Researcher: The target is a DUF736 domain-containing protein from Pseudomonadota, and the binder is a nanobody.

Target: MTTIGHFRREGEGFSGRIATLSLDVAVTLVAAEKFSAKAPDYIAEVGGRECGAAWRVTDASGAVLSLKLDDPTWPEPVSGRLMAAEDGALPLVWIRRTDPPPAQAPPSPA

Starting nanobody: EVQLVESGGGLVQPGRSLTLSCAASGFTGNVIRQGWYRQAPGKQRELVAAIFFIYTEYADSVKGRFTISRDNAKNSIYLQMNSLRPEDTALYYCAKEDPKKSGYSRSRYVIYWGQGTQVTVSS

A model of the two together, with the target as the first chain:
């Protein structure tokens, strides 16, 4: 599994950075009032623009969030899991798009 | 300043169709999360359909009969309601999320509501 960034808790949300070969962006996960049980718990923002969402995860994997980002200018979406960490720097681990979602993960896109 | 205006409700017979519309104005964020709720007399408000990010979500009771769609150029969403049943009778609300303030992690997305449009399905 490839770590593609690190986040920390900040207020009710998270802030961090994603760095890959084609991405180098600061990301904020902003707490959101849910429309429904399946709705995201956080909205992902880059430069104040909404670009994705995150969901709380309660399984035994050590993940705290499932995250999905997309942008019309990107060749494909970025999916990952934000992992719990002892030092407060939560790694974002990249998930290949063919991996099955974990329990309570967001619905797979069509 | 923020405004959501629903239209398209009415009285229809079971098995017929309606299209609801919601026009939004005054919102500052991108239009990622928005949808339709309904409230029948004596019941809690419940989600009907939502669009958020790249997903759509439907209440189980409307799957296969209702379709949500979005027209970003008109800043509008729609609910196509087919095969209507008496239990679909309710006040239908448009709802849309927007940040209370832009900026850092202390901002929060909240839901704004329209006034509602009545849908009544009866013989």
């Amino acid at each position: 599994m490839t770590t593609i960034g690190h986040f920390r808790r900040e207020g009710e949300g998270f802030s961090g950075r994603i760095a890959t070969l084609s991405l180098d962006v600061a990301v904020t996960l902003v707490a959101a009032e849910k429309f429904s049980a399946k709705a995201p718990d956080y909205i992902a923002e880059v430069g104040g623009r909404e670009c994705g969402a995150a969901w709380r995860v309660t399984d035994a994997s050590g993940a705290v969030l499932s995250l999905k980002l997309d942008d019309p200018t990107w060749p494909e979406p970025v999916s990952g899991r934000l992992m719990a960490a002892e030092d407060g720097a939560l790694p974002l681990v990249w998930i290949r798009r063919t991996d099955p979602p974990p329990a309570q993960a967001p619905p797979s896109p069509a | 300043e923020v405004q959501l205006v629903e239209s398209g409700g009415g009285l229809v017979q079971p098995g017929r169709s309606l299209t609801l519309s919601c026009a939004a104005s005054g919102f500052t964020g991108n239009v990622i999360r928005q949808g339709w709720y309904r409230q029948a007399p004596g019941k809690q408000r419940e989600l009907v359909a939502a669009i958020f990010f790249i997903y759509t979500e439907y209440a189980d009771s409307v799957k296969g009969r209702f379709t949500i769609s979005r027209d970003n150029a008109k800043n509008s969403i729609y609910l196509q309601m087919n095969s209507l049943r008496p239990e679909d009778t309710a006040l239908y609300y448009c709802a849309k999320e927007d940040p209370k303030k832009s900026g850092y992690s202390r901002s929060r997305y909240v839901i704004y509501w329209g006034q509602g449009t009545q849908v009544t399905v009866s013989s």

Where is the site?

Modeller: It spans target strands bearing I43, E45, E50 and K68, and a loop running from A32 through F35 to P40. Numbering is sequential along each chain, with no antibody scheme. All structures and binding effects here are computed, and would need experiments to confirm them.

Researcher: What does the first round's replacement, F53Y in the nanobody's CDR2, do?

Modeller: It is predicted to be deleterious. F53 rests against target C51, G52 and D70. Tyrosine adds only a hydroxyl, but the variant cannot be placed reliably, so the cause is unclear.

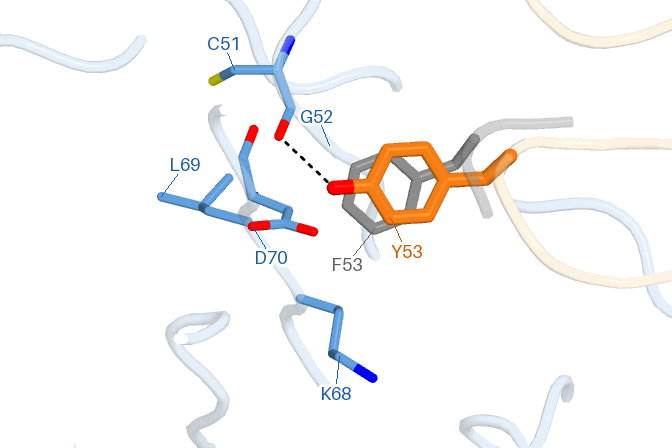
F53Y near target C51, G52 and D70, with the old side chain gray, the new one orange and target residues blue. Each close-up shows one of several predicted models, with close polar atoms joined by dashes; the discussion ignores those that don't recur across predictions.

Researcher: And its neighbour, I54V?

Modeller: Predicted binding is probably reduced. I54 only grazes target D70, and the shorter valine's position is uncertain, so contacts explain little.

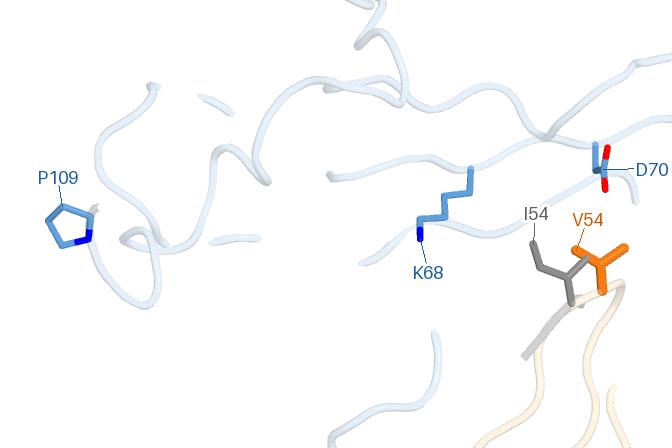
I54V with target K68 and D70.

Researcher: What about F53V/E57W, both in CDR2?

Modeller: That pair is predicted to bind worse. Valine removes the ring lying against target C51 and G52, while tryptophan replaces a glutamate that hydrogen-bonds to target S36 and touches K38. No dependable arrangement emerges, and either replacement could be responsible.

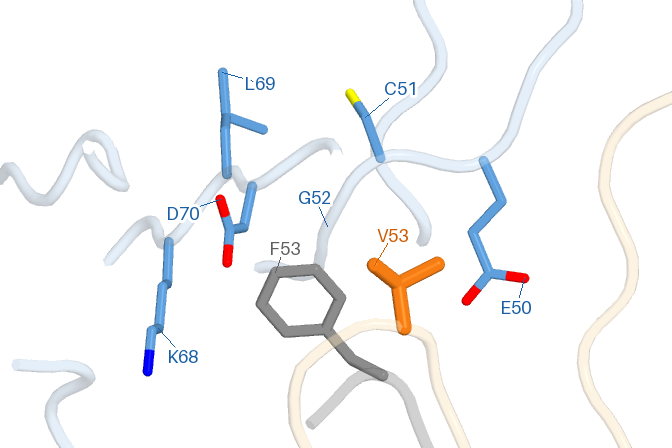
F53V with target C51, G52 and D70.

Researcher: How does I111E in CDR3 fare?

Modeller: It is predicted to diminish binding. I111 lies against target E33 and F35, and its backbone hydrogen-bonds to E33. The new contacts are uncertain, but an acid plausibly repels E33 and covers F35 poorly.

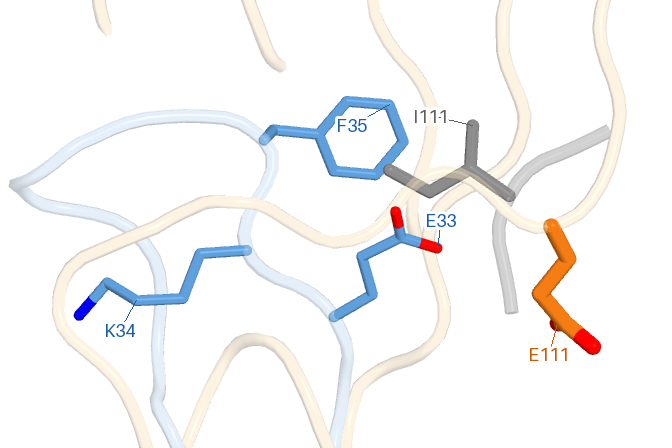
I111E laid onto the earlier design's pose, beside target E33, K34 and F35.

Researcher: And F52H/A95D, in CDR2 and CDR3?

Modeller: This is expected to be a weaker binder. F52 contacts target P40, and A95 contacts target F35. The variant has no reliable placement, but both replacements bring polarity to nonpolar contacts, which may be costly.

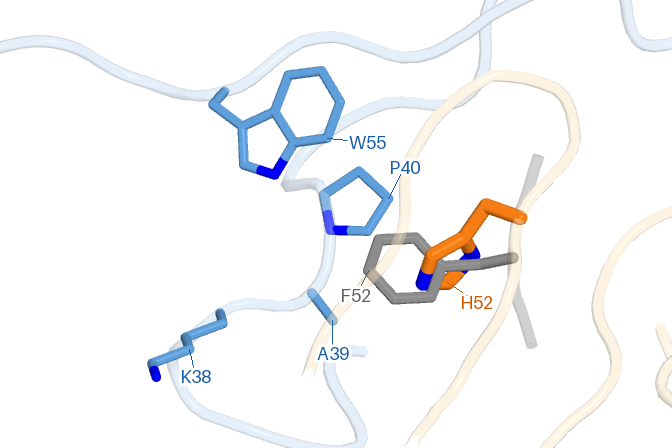
F52H with target K38, A39 and P40.

Researcher: What happens with F53D/I111Y?

Modeller: Predicted binding is reduced, and the new geometry is unresolved. Aspartate would put negative charge near target D70, and tyrosine might crowd target E33 and F35, where isoleucine fits. Their effects cannot be separated.

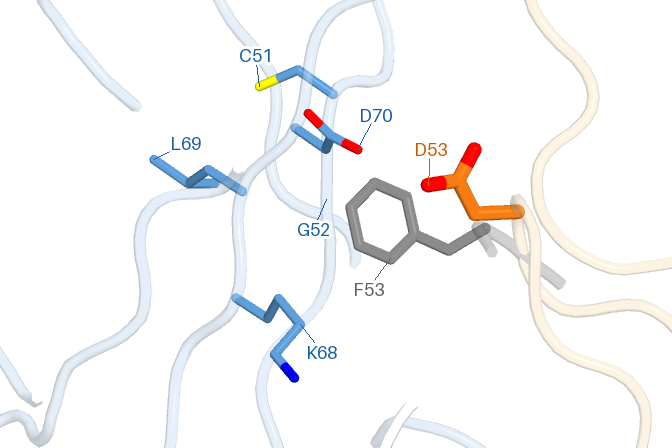
F53D laid onto the earlier design's pose, near target C51, G52 and D70.

Researcher: What about Y109E in CDR3?

Modeller: It is predicted to be deleterious. Y109 nestles among target V30, A32 and I43, hydrogen-bonds to E45 and E50, and pairs backbones with A31 and E33. Glutamate's contacts are unknown, but it would trade the ring for an acid among acids.

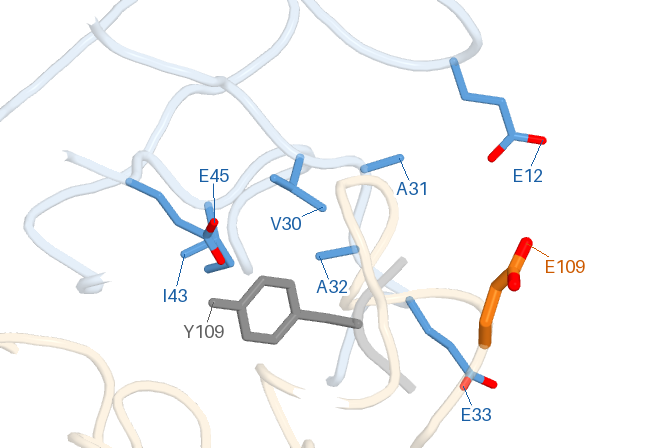
Y109E laid onto the earlier design's pose, with target V30, I43 and E45.

Researcher: And the uncharged Y109N?

Modeller: It too is predicted to bind worse, with no trustworthy pose. Charge is therefore unlikely to be the whole explanation. Asparagine is probably too short to cover the nonpolar patch and reach the target's glutamates.

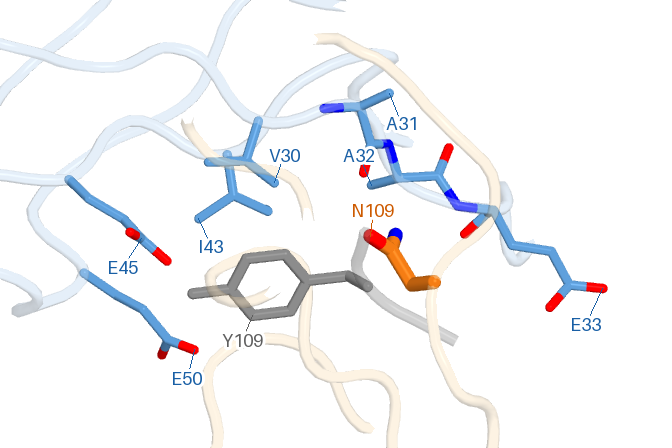
Y109N laid onto the earlier design's pose, with target I43, E45 and E50.

Researcher: Back in CDR2, what does Y55W/E57D do?

Modeller: The pair is predicted to diminish binding. Y55 hydrogen-bonds to target K68, and E57 to target S36. Tryptophan lacks the hydroxyl and aspartate has less reach, so either bond might suffer, though the new contacts are unresolved.

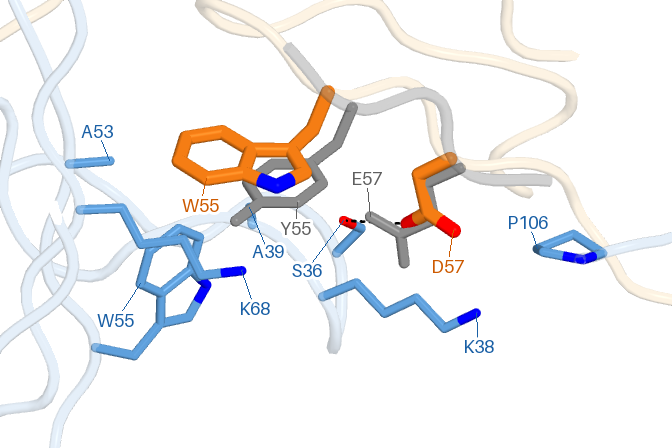
Y55W/E57D with target S36, K38 and K68.

Researcher: And E57M/Y109H?

Modeller: Predicted binding is reduced, so the starting design remains the running best. The variant's placement is uncertain. Methionine gives up the carboxylate that bonds to target S36, and histidine may not span from target V30 to E45 as tyrosine does.

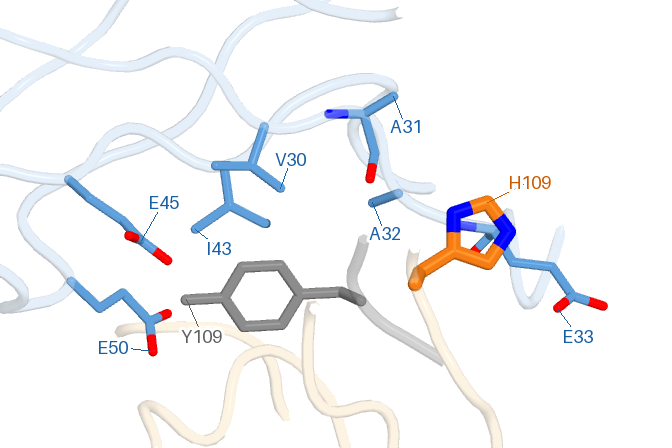
Y109H with target V30, I43, E45 and E50.

Researcher: What does P99K in CDR3 do?

Modeller: It is predicted to boost binding greatly, and becomes the running best. Proline makes no consistent target contact, whereas lysine forms a salt bridge with target E45. Elsewhere, binder R33 gains a salt bridge with target E50 and loses its hydrogen bond to the P40 backbone, while binder F52 gains contact with target K38. Positive charge likely suits this acidic patch, and removing proline may also free the loop.

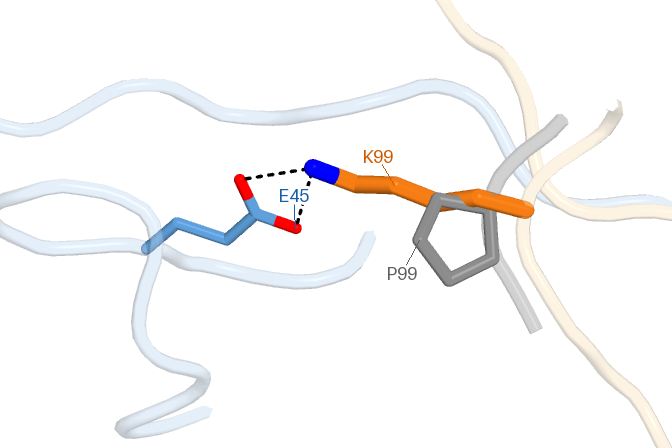
P99K with target E45.

Researcher: With K99 carried forward, how does Y109N fare?

Modeller: It is expected to be a far weaker binder. In the running best, Y109 still covers target V30, A32 and I43 and bonds to E45. With asparagine no clear pose emerges, suggesting that the salt bridge cannot substitute for the tyrosine.

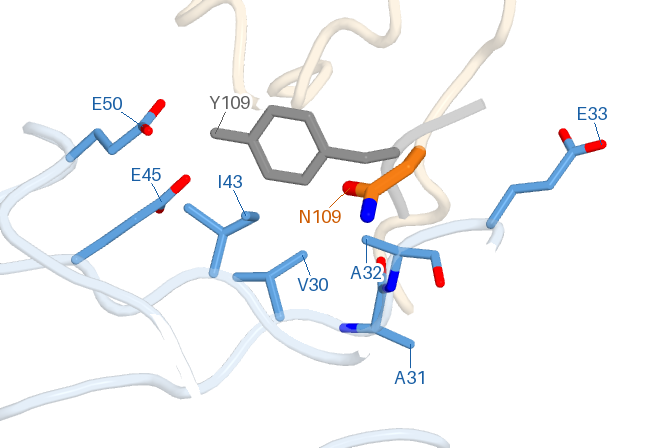
Y109N laid onto the earlier design's pose, with target V30, A32, I43 and E45.

Researcher: What about a larger ring, Y109W?

Modeller: Predicted binding is greatly reduced, again without a reliable placement. Aromatic character alone seems insufficient: tryptophan lacks the hydroxyl for target E45 and may fit poorly beside V30 and I43.

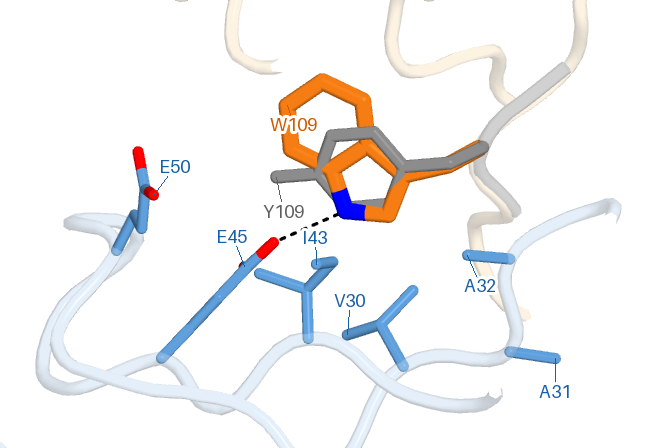
Y109W with target V30, I43 and E45.

Researcher: And E97V/I111R, both in CDR3?

Modeller: This pair is predicted to bind far worse. V97 touches target F35 as glutamate does. R111 keeps isoleucine's contacts, adding a salt bridge with target E33 and hydrogen bonds to the K34 and F35 backbone. These contacts do not explain the loss, and they show that extra polar bonds need not mean a better design.

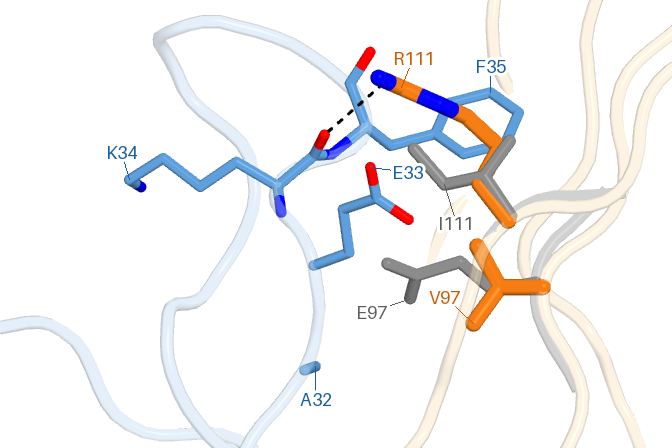
E97V/I111R with target E33, K34 and F35.

Researcher: What happens with R33L/I54V, in CDR1 and CDR2?

Modeller: Predicted binding is improved, and both join K99 in the running best. Binder R33 touches target I43 and forms a salt bridge with E50, whereas L33 gives up that bridge and sits against F35, P40 and I43. Binder Y109 regains its hydrogen bond to target E50. I54 only brushes target K68, and V54 has no consistent contact. Leucine's nonpolar fit is a plausible cause, since I54V alone is probably deleterious in the starting design, but no round isolates R33L.

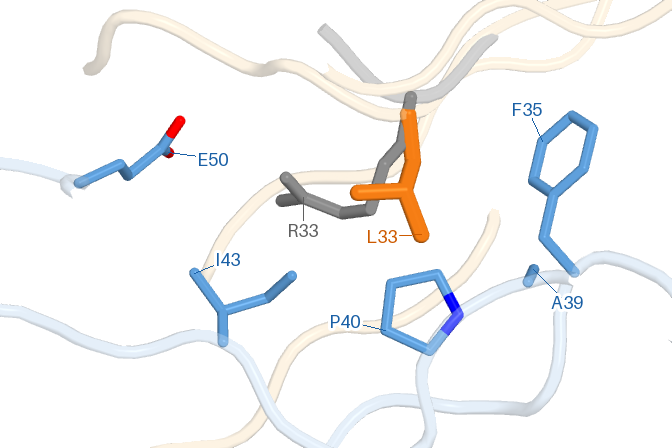
R33L with target F35, P40, I43 and E50.

Researcher: And the adjacent Q34M in CDR1?

Modeller: It is predicted to be strongly deleterious. Q34 scarcely reaches target F35, and methionine's position is unresolved, so contacts do not explain this. The glutamine might support the nanobody's own structure.

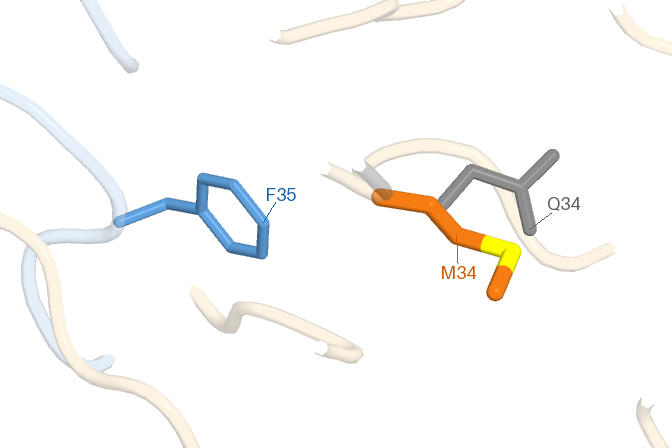
Q34M laid onto the earlier design's pose, near target F35.

Researcher: What about N30G/F53R, in CDR1 and CDR2?

Modeller: The pair is predicted to be about neutral and is not carried forward. Binder position 30 grazes target E50 either way. F53 rests on target G52 and A53, while R53 only brushes C51, G52 and D70. Binder F52 trades target K38 and A39 for A53, and binder Y109 loses its bond to E50. Phenylalanine at 53 thus seems replaceable in this setting.

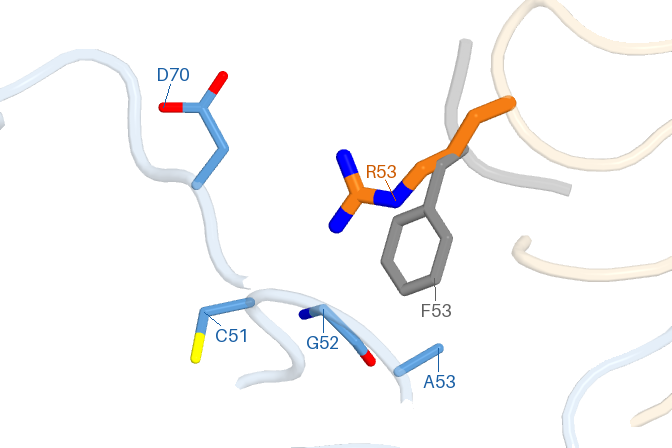
F53R with target C51, G52, A53 and D70.

Researcher: Which design is best overall?

Modeller: The one carrying R33L/I54V/P99K, which is predicted to bind far better than the start and has a confidently modelled interface.

Final nanobody: EVQLVESGGGLVQPGRSLTLSCAASGFTGNVILQGWYRQAPGKQRELVAAIFFVYTEYADSVKGRFTISRDNAKNSIYLQMNSLRPEDTALYYCAKEDKKKSGYSRSRYVIYWGQGTQVTVSS

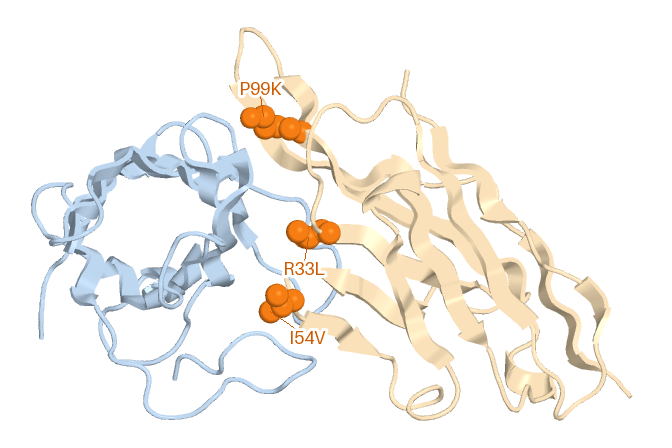
The final complex, with the target pale blue, the binder pale orange and the R33L/I54V/P99K side chains as orange spheres.

Researcher: What does this target want from a binder?

Modeller: The predictions favor tyrosine at 109, combining a ring for target V30, A32 and I43 with a hydroxyl for E45 and E50, and lysine at 99 to pair with E45. They favor nonpolar cover for target F35 and P40, supplied by binder L33, F52, A95 and I111. Binder Y55 and E57 provide hydrogen bonds to target K68 and S36, and framework Y37 bonds to the target's F35 backbone.

They disfavor every tested substitute for binder Y109, an acid at 111, tyrosine at 53 and methionine at 34. Paired replacements also caution against polar residues at 52 and 95, changes at 55 and 57, and E97V/I111R despite its added bonds.